Designing a minibinder for an Hsp20/alpha crystallin family protein

The starting design is a minibinder of 63 residues, with one helix and three strands, set against an Hsp20/alpha crystallin family protein from unclassified candidate division Zixibacteria. Nothing here has been assayed, so all structures and effects on binding are a model's predictions.

Target sequence: MNMKDKKRRNQMYLEFYSQVYAPPVEIEESKNGYRISMELPGSLRDDIKVWAEQGILTITGEKKAPFSDSEEEKGSRLMAERVFGKFSRSFQLPEDADTSRIEANFDNGILTVEIPKSEKAKPKDIRIN

Starting binder: SKEKILKIAEKIFKIKRKRNKKEFEEAKKKGLNPIVEVEIYPLERDKKGKLVAVSPGTVKMYF

The two are predicted to dock like this:
Amino acid sequence: MNMKDKKRRNQMYLEFYSQVYAPPVEIEESKNGYRISMELPGSLRDDIKVWAEQGILTITGEKKAPFSDSEEEKGSRLMAERVFGKFSRSFQLPEDADTSRIEANFDNGILTVEIPKSEKAKPKDIRIN
Amino acid sequence: SKEKILKIAEKIFKIKRKRNKKEFEEAKKKGLNPIVEVEIYPLERDKKGKLVAVSPGTVKMYF
């Protein structure tokens, strides 16, 4: 296997693969802006970070496993279908997204990020004097 | 198109490198090759101006 040596250092390549933890996302557009919804059930708000830079929205964090490595607290896992770990998803926003006015809310395990469209992209009423 | 996707990925890579500077420097001290995985969700407008999503891509960049 030469997959790790297939690319030279500091080179980029595009590939499609399954992610270990990739929270489901929905992106919506309306007249007034964009809304990104991410399902993060069982996550803590303090373990989630959202920021925008250079037109890129990034949502990152970690969904921590609920059990300890301590023998005193260690249980027996009889079924393990939940996914845990770090996640990081980044989205190139359309040019009319106003990243200076992003609002984020985390409620019921859903992170909602709302990004208004810029004022110059909206119709303007022209005043008649 | 692959060129536009790669430009977006390069921008995201620079952002993540800057924001994770400590982690990148620590990995280099250990002799590891830091890998940045970037999921790209391209949004494009069709002929009618409607914003549509295309299939996501993942880009890996090795140091």

The binder's helix lies across target M12, W51, E53, I56 and Q92. Its first strand runs by target R89 and F91, its second touches target Y34, and its third pairs with the backbone around target Y13 and E15. Each mutant is compared with the baseline, the best design so far, and every substitution is in the binder.

What does K11E+I15H do? Predicted affinity decreases. Binder K11 hydrogen-bonds to target Q54 and Q92, while binder I15 rests against target E53 and I56. Reversing a charge and making a hydrophobic contact polar could each be costly, but the mutant cannot be placed reliably and the effects cannot be separated.

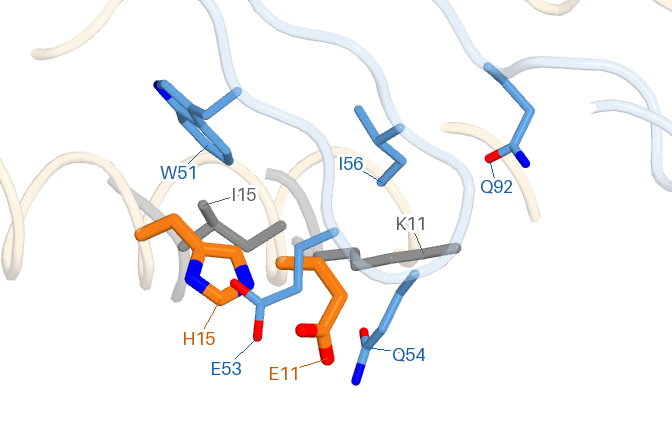
K11E and I15H near target E53, Q54, I56 and Q92, with old side chains gray, new ones orange and target residues blue. Throughout, dashed lines are the polar contacts of just the one model drawn; the text goes by what most predictions agree on, which may be fewer bonds.

How does E37D+Y41F fare? It is predicted to be tolerated, with no real gain, so the baseline stays. The shorter acid at binder position 37 loses its hydrogen bond to target Y17. Binder F41 keeps the contact with target F91, adds target R89 and pairs with the backbone of target S90, so losses and gains may cancel.

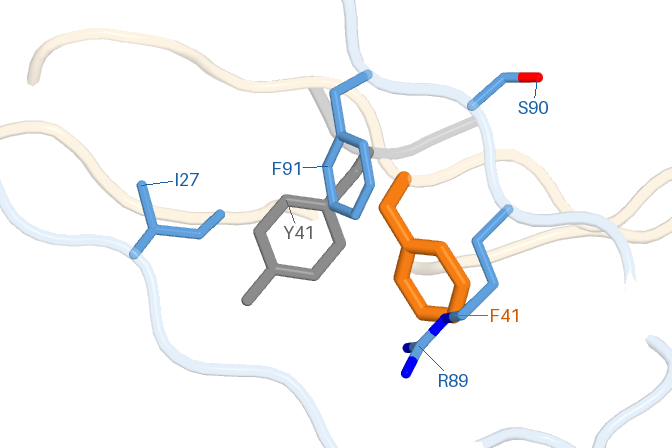
Y41F with target I27, R89, S90 and F91.

What about K18Y+P56I+F63H? This mutant scores below the baseline, with an uncertain placement. Tyrosine cannot reproduce binder K18's salt bridge to target E53, which is one possible cost. Binder P56 and F63 are loop residues that only graze the target.

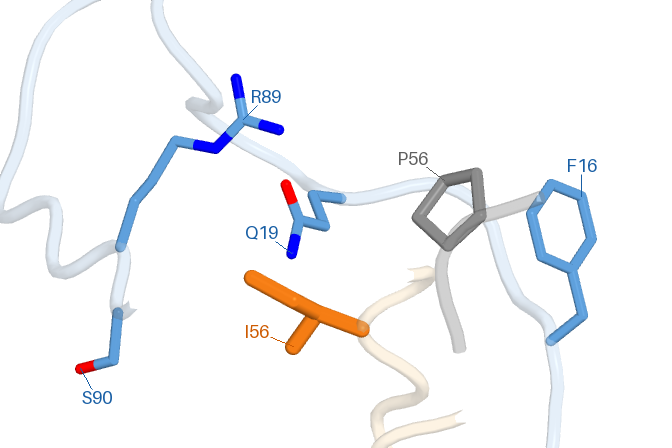
P56I laid onto the baseline pose, with target F16, Q19, R89 and S90.

What happens with R19W in the helix? It is predicted to be damaging. Binder R19 lies against target W51 and forms a salt bridge with target E53. Tryptophan may be too bulky here, though there is no dependable pose to confirm it.

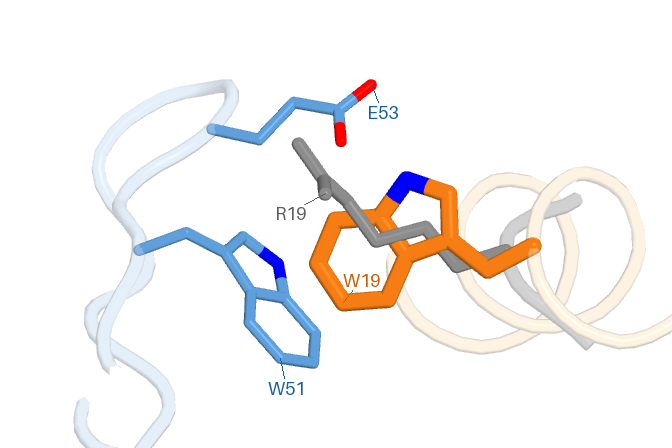
R19W laid onto the baseline pose, with target W51 and E53.

Does P56Y make a difference? It scores level with the baseline and is not kept. The binder's proline only brushes target F16, so there is little contact to lose, and the tyrosine's position is unresolved.

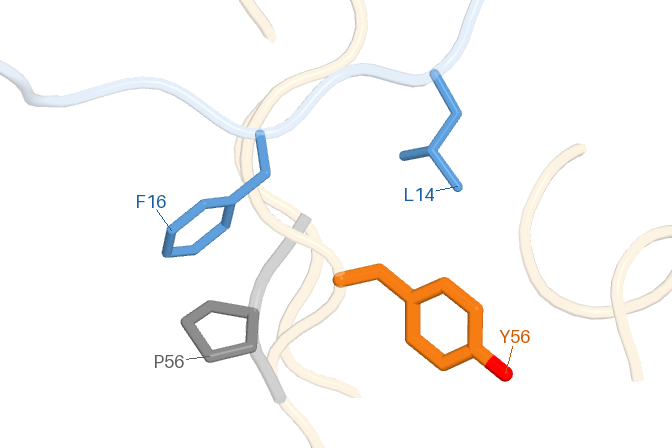
P56Y laid onto the baseline pose, with target L14 and F16.

And L51N, on the second strand? It is predicted to be tolerated, without displacing the baseline. Binder L51 nestles against target E29, Y34 and P94. The polar replacement's apparently small cost suggests a minor contact, although the mutant's pose is doubtful.

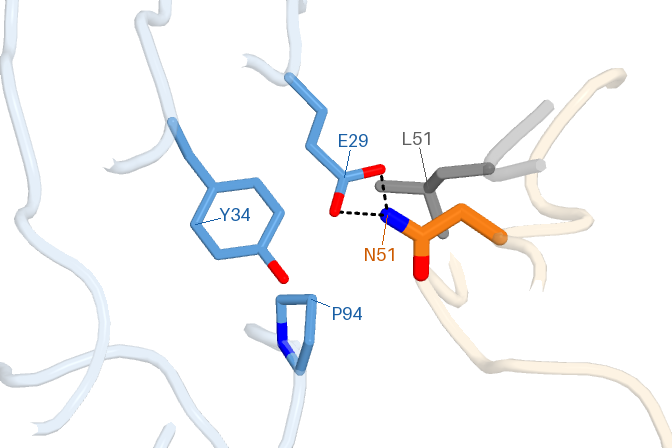
L51N with target E29, Y34 and P94.

Where does P56L land? Its predicted affinity decreases. Leucine removes proline's backbone constraint in the binder loop near target F16, but so does tyrosine, which is tolerated. With neither mutant firmly placed, the contacts do not explain the difference.

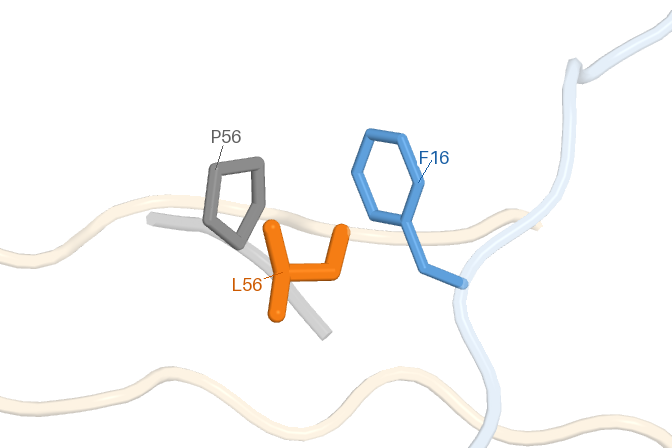
P56L laid onto the baseline pose, with target F16.

What follows from A9Y? The substitution is predicted to be damaging. Binder A9 touches target M12 with just a methyl group, so a large ring may crowd the site. The model offers no trustworthy pose to check that inference.

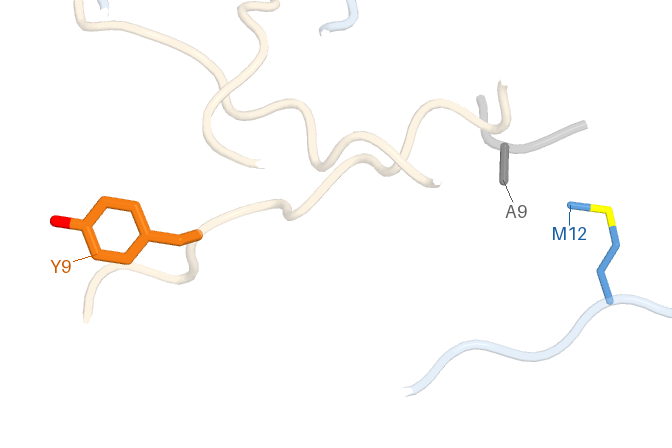
A9Y laid onto the baseline pose, with target M12.

How about E10R+K16G+L43V? The trio scores below the baseline and has no settled pose. It reverses a binder charge beside target M12, removes a hydrogen bond to target S88 and trims a side chain near target Q92 and P94. Glycine also tends to destabilize helices, but no single cause can be identified.

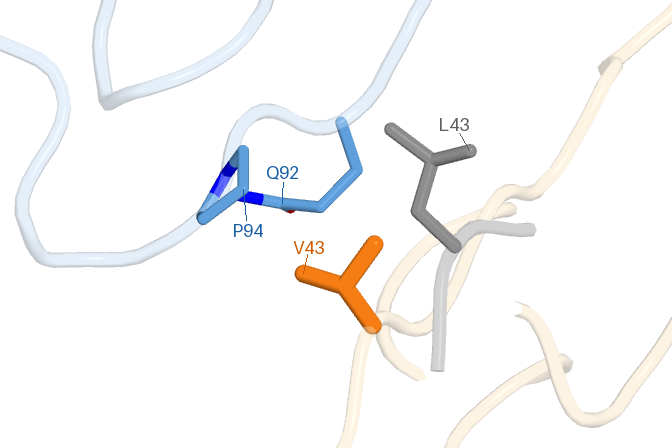
L43V with target Q92 and P94.

What comes of I12V? Predicted affinity is essentially unchanged, and the baseline stands. Valine, one carbon smaller, still meets target I56 and S90, so either hydrophobic residue seems to serve. The pose shifts, however, and losses elsewhere include binder E39's salt bridge to target R89.

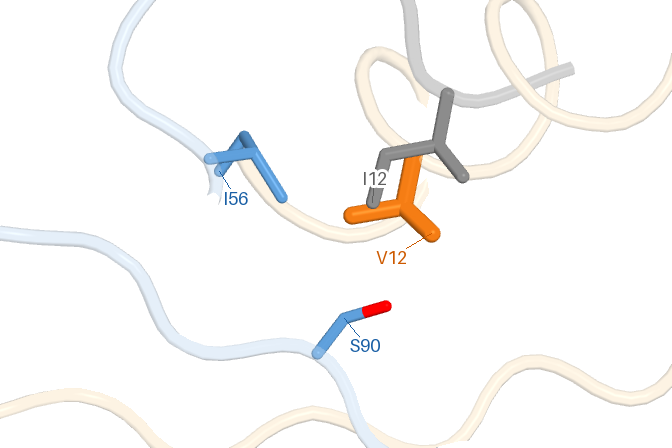
I12V with target I56 and S90.

Does R19V+T58N+F63L change the picture? It is predicted to be damaging, and its placement is unclear. Valine gives up the binder's salt bridge to target E53. Binder T58 pairs with the backbone of target E15, and asparagine is less suited to strands. Either could matter, as could the loop substitution.

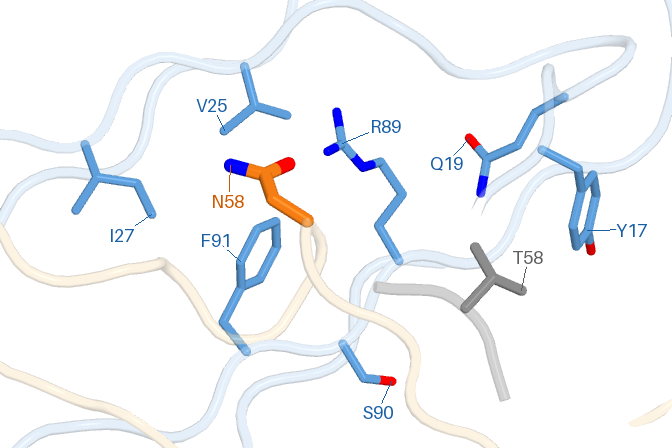
T58N laid onto the baseline pose, with target Y17, Q19, R89 and their neighbors.

What does E39N do on the first strand? Predicted affinity increases, making this the new baseline. The binder's glutamate reaches target Q19 and R89 with its side chain. In a shifted pose, asparagine hydrogen-bonds to target R89 and pairs backbone to backbone with target S88 and S90. That strand pairing plausibly outweighs the lost salt bridge and binder K11's lost hydrogen bonds.

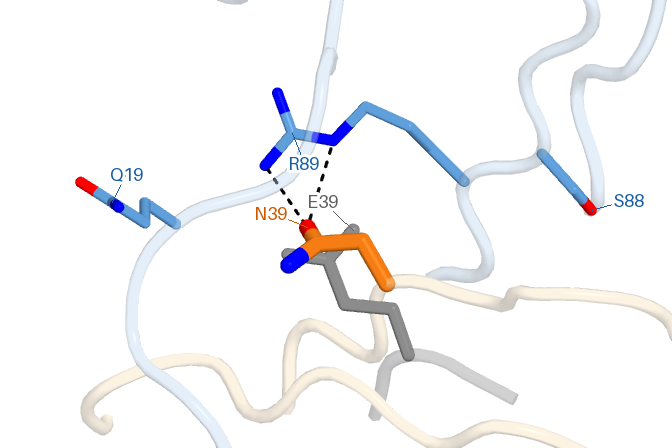
E39N with target Q19, S88 and R89.

What about V38D next door? It scores far below the baseline. Binder V38 only skims target S88 and S90, and the mutant cannot be positioned with confidence. An aspartate without hydrogen-bond partners can be costly at an interface, but the contacts do not establish the cause.

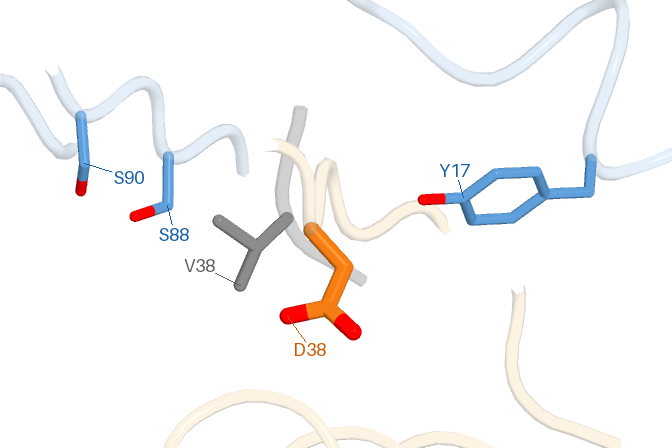
V38D with target Y17, S88 and S90.

How does K16T fare? It is predicted to be advantageous and is carried forward. Binder K16 hydrogen-bonds to target S88, whereas threonine makes no consistent contact. The gains are elsewhere: binder K2 forms a salt bridge with target D5, and binder L6 meets target K7. Removing the long lysine may let the helix settle differently.

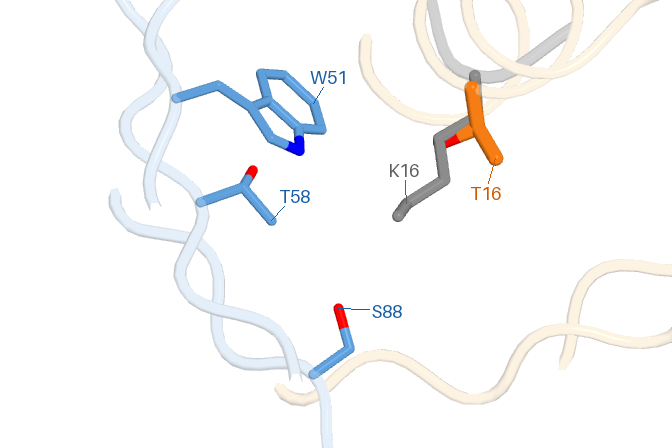
K16T with target W51, T58 and S88.

What is the effect of K2D? Predicted affinity decreases. Binder K2 touches target F16 and forms the salt bridge with target D5. Aspartate does neither, probably because it is short and shares the charge of target D5. Binder Y41 also loses its backbone bond to target Q92.

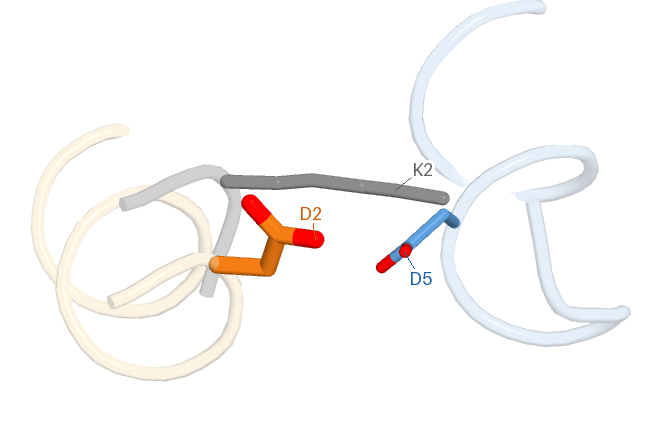
K2D with target D5, the old binder laid onto the new pose.

What does V38D do on the present baseline? It scores above it and is kept. Where valine merely touches target S88, aspartate hydrogen-bonds to target S88 and S90 and to the backbone of target R89, although binder R19 loses its salt bridge to target E53. Only K16T distinguishes this from the earlier V38D mutant, so the outcome depends on context. Perhaps removing the lysine frees target S88 for the aspartate.

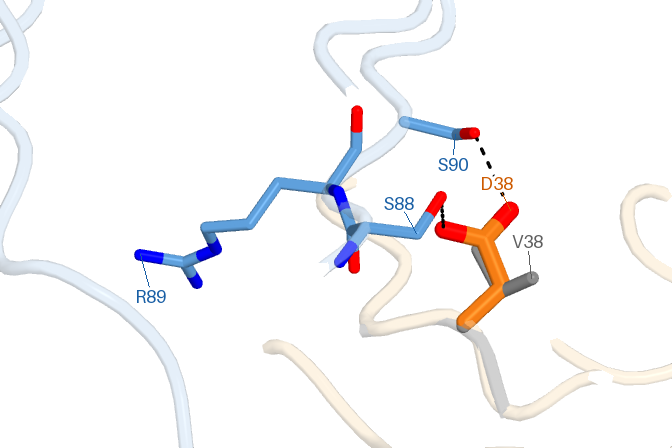
V38D with target S88, R89 and S90.

And E37D on its own? Predicted affinity decreases sharply, and the pose becomes unreliable. Binder E37 has only a glancing contact with target S88, which does not explain the drop. The substitution is tolerated alongside Y41F in the starting design, so the altered surroundings, now including binder D38, may matter.

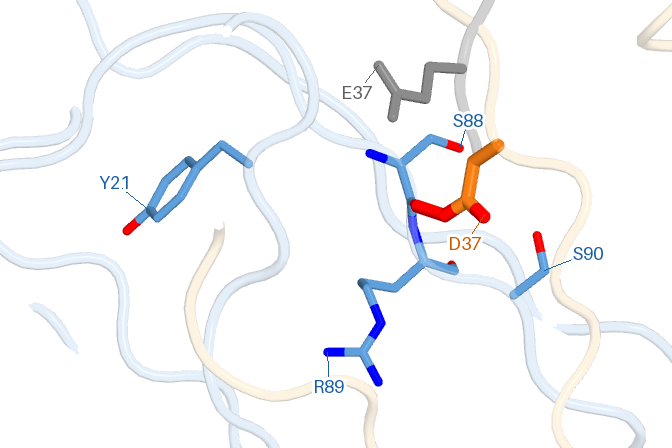
E37D with target Y21, S88, R89 and S90.

What happens with R19H+N20Y+N39T? The combination is predicted to be advantageous and becomes the baseline. Binder H19 stays against target W51, and binder T39 preserves the backbone pairing with target S88 and S90. Binder Y20, replacing an asparagine with no lasting contact, lies against target K49 and W51 and hydrogen-bonds to target T60. The pose shifts, and binder E23 gains a salt bridge to target K49. The tyrosine is a plausible contributor, but no mutant isolates it.

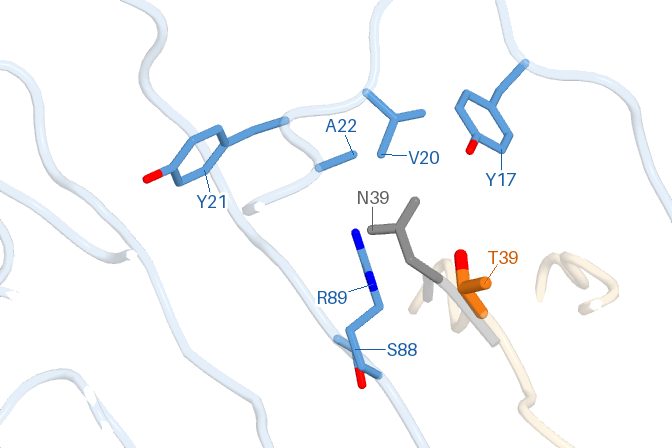
N39T with target Y17, V20, Y21, A22, S88 and R89.

Where does T39E+P42L lead? Predicted affinity increases, and both substitutions are kept. Glutamate returns to binder position 39, now combining the backbone pairing with a salt bridge to target R89. The earlier gain from E39N therefore probably reflects the pose more than any fault in the charge. Binder L42 rests against target Q92, which proline hardly reaches, and leucine generally suits a strand better. Their separate contributions are unknown.

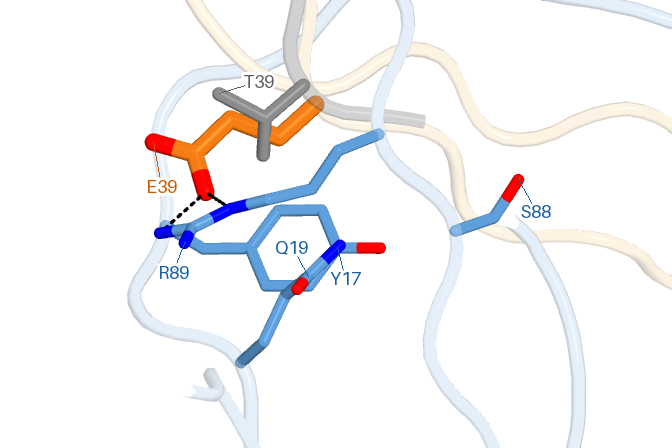
T39E with target Y17, Q19, S88 and R89.

This mutant is the best overall. It differs from the start by K16T+R19H+N20Y+V38D+P42L, scores far above it in predicted affinity, and has a confidently modelled interface.

Final binder: SKEKILKIAEKIFKITRKHYKKEFEEAKKKGLNPIVEDEIYLLERDKKGKLVAVSPGTVKMYF

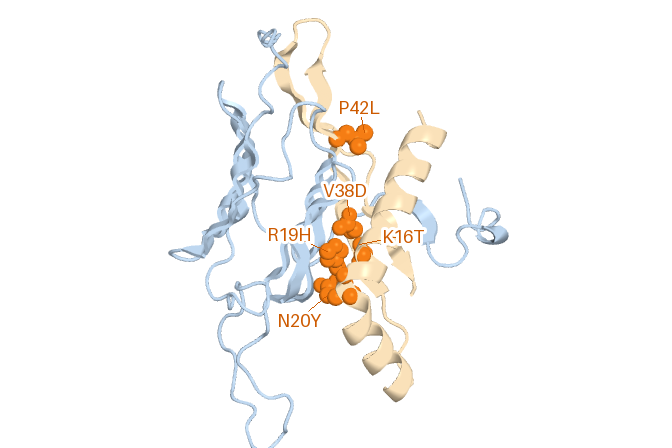
The final complex, with the target pale blue, the binder pale orange and side chains that differ from the start as orange spheres.

So what does this target want? The predictions favor backbone pairing at two sites: binder positions 39, 41 and 43 along target S88 to Q92, and binder positions 58, 60 and 62 along target Q11 to E15. On the first strand they favor glutamate at 37, aspartate at 38 for the target's serines when threonine occupies 16, and an aromatic ring at 41 against target F91. Binder position 39 accepts several polar residues, with glutamate complementing target R89, and leucine fits at 42.

In the binder's helix, the predictions favor a small residue at 9 beside target M12, a branched hydrophobic residue at 12 against target I56, and lysine over aspartate at 2. The best design also keeps K18 opposite target E53 and sets H19 and Y20 against target W51, though these are supported only in combination. The predictions argue against tyrosine at binder position 9, tryptophan at 19, leucine at 56, and aspartate at 37 in the later background. Above all, they favor judging a substitution in its current surroundings, since one change in the helix can reverse the outcome of another on the strand.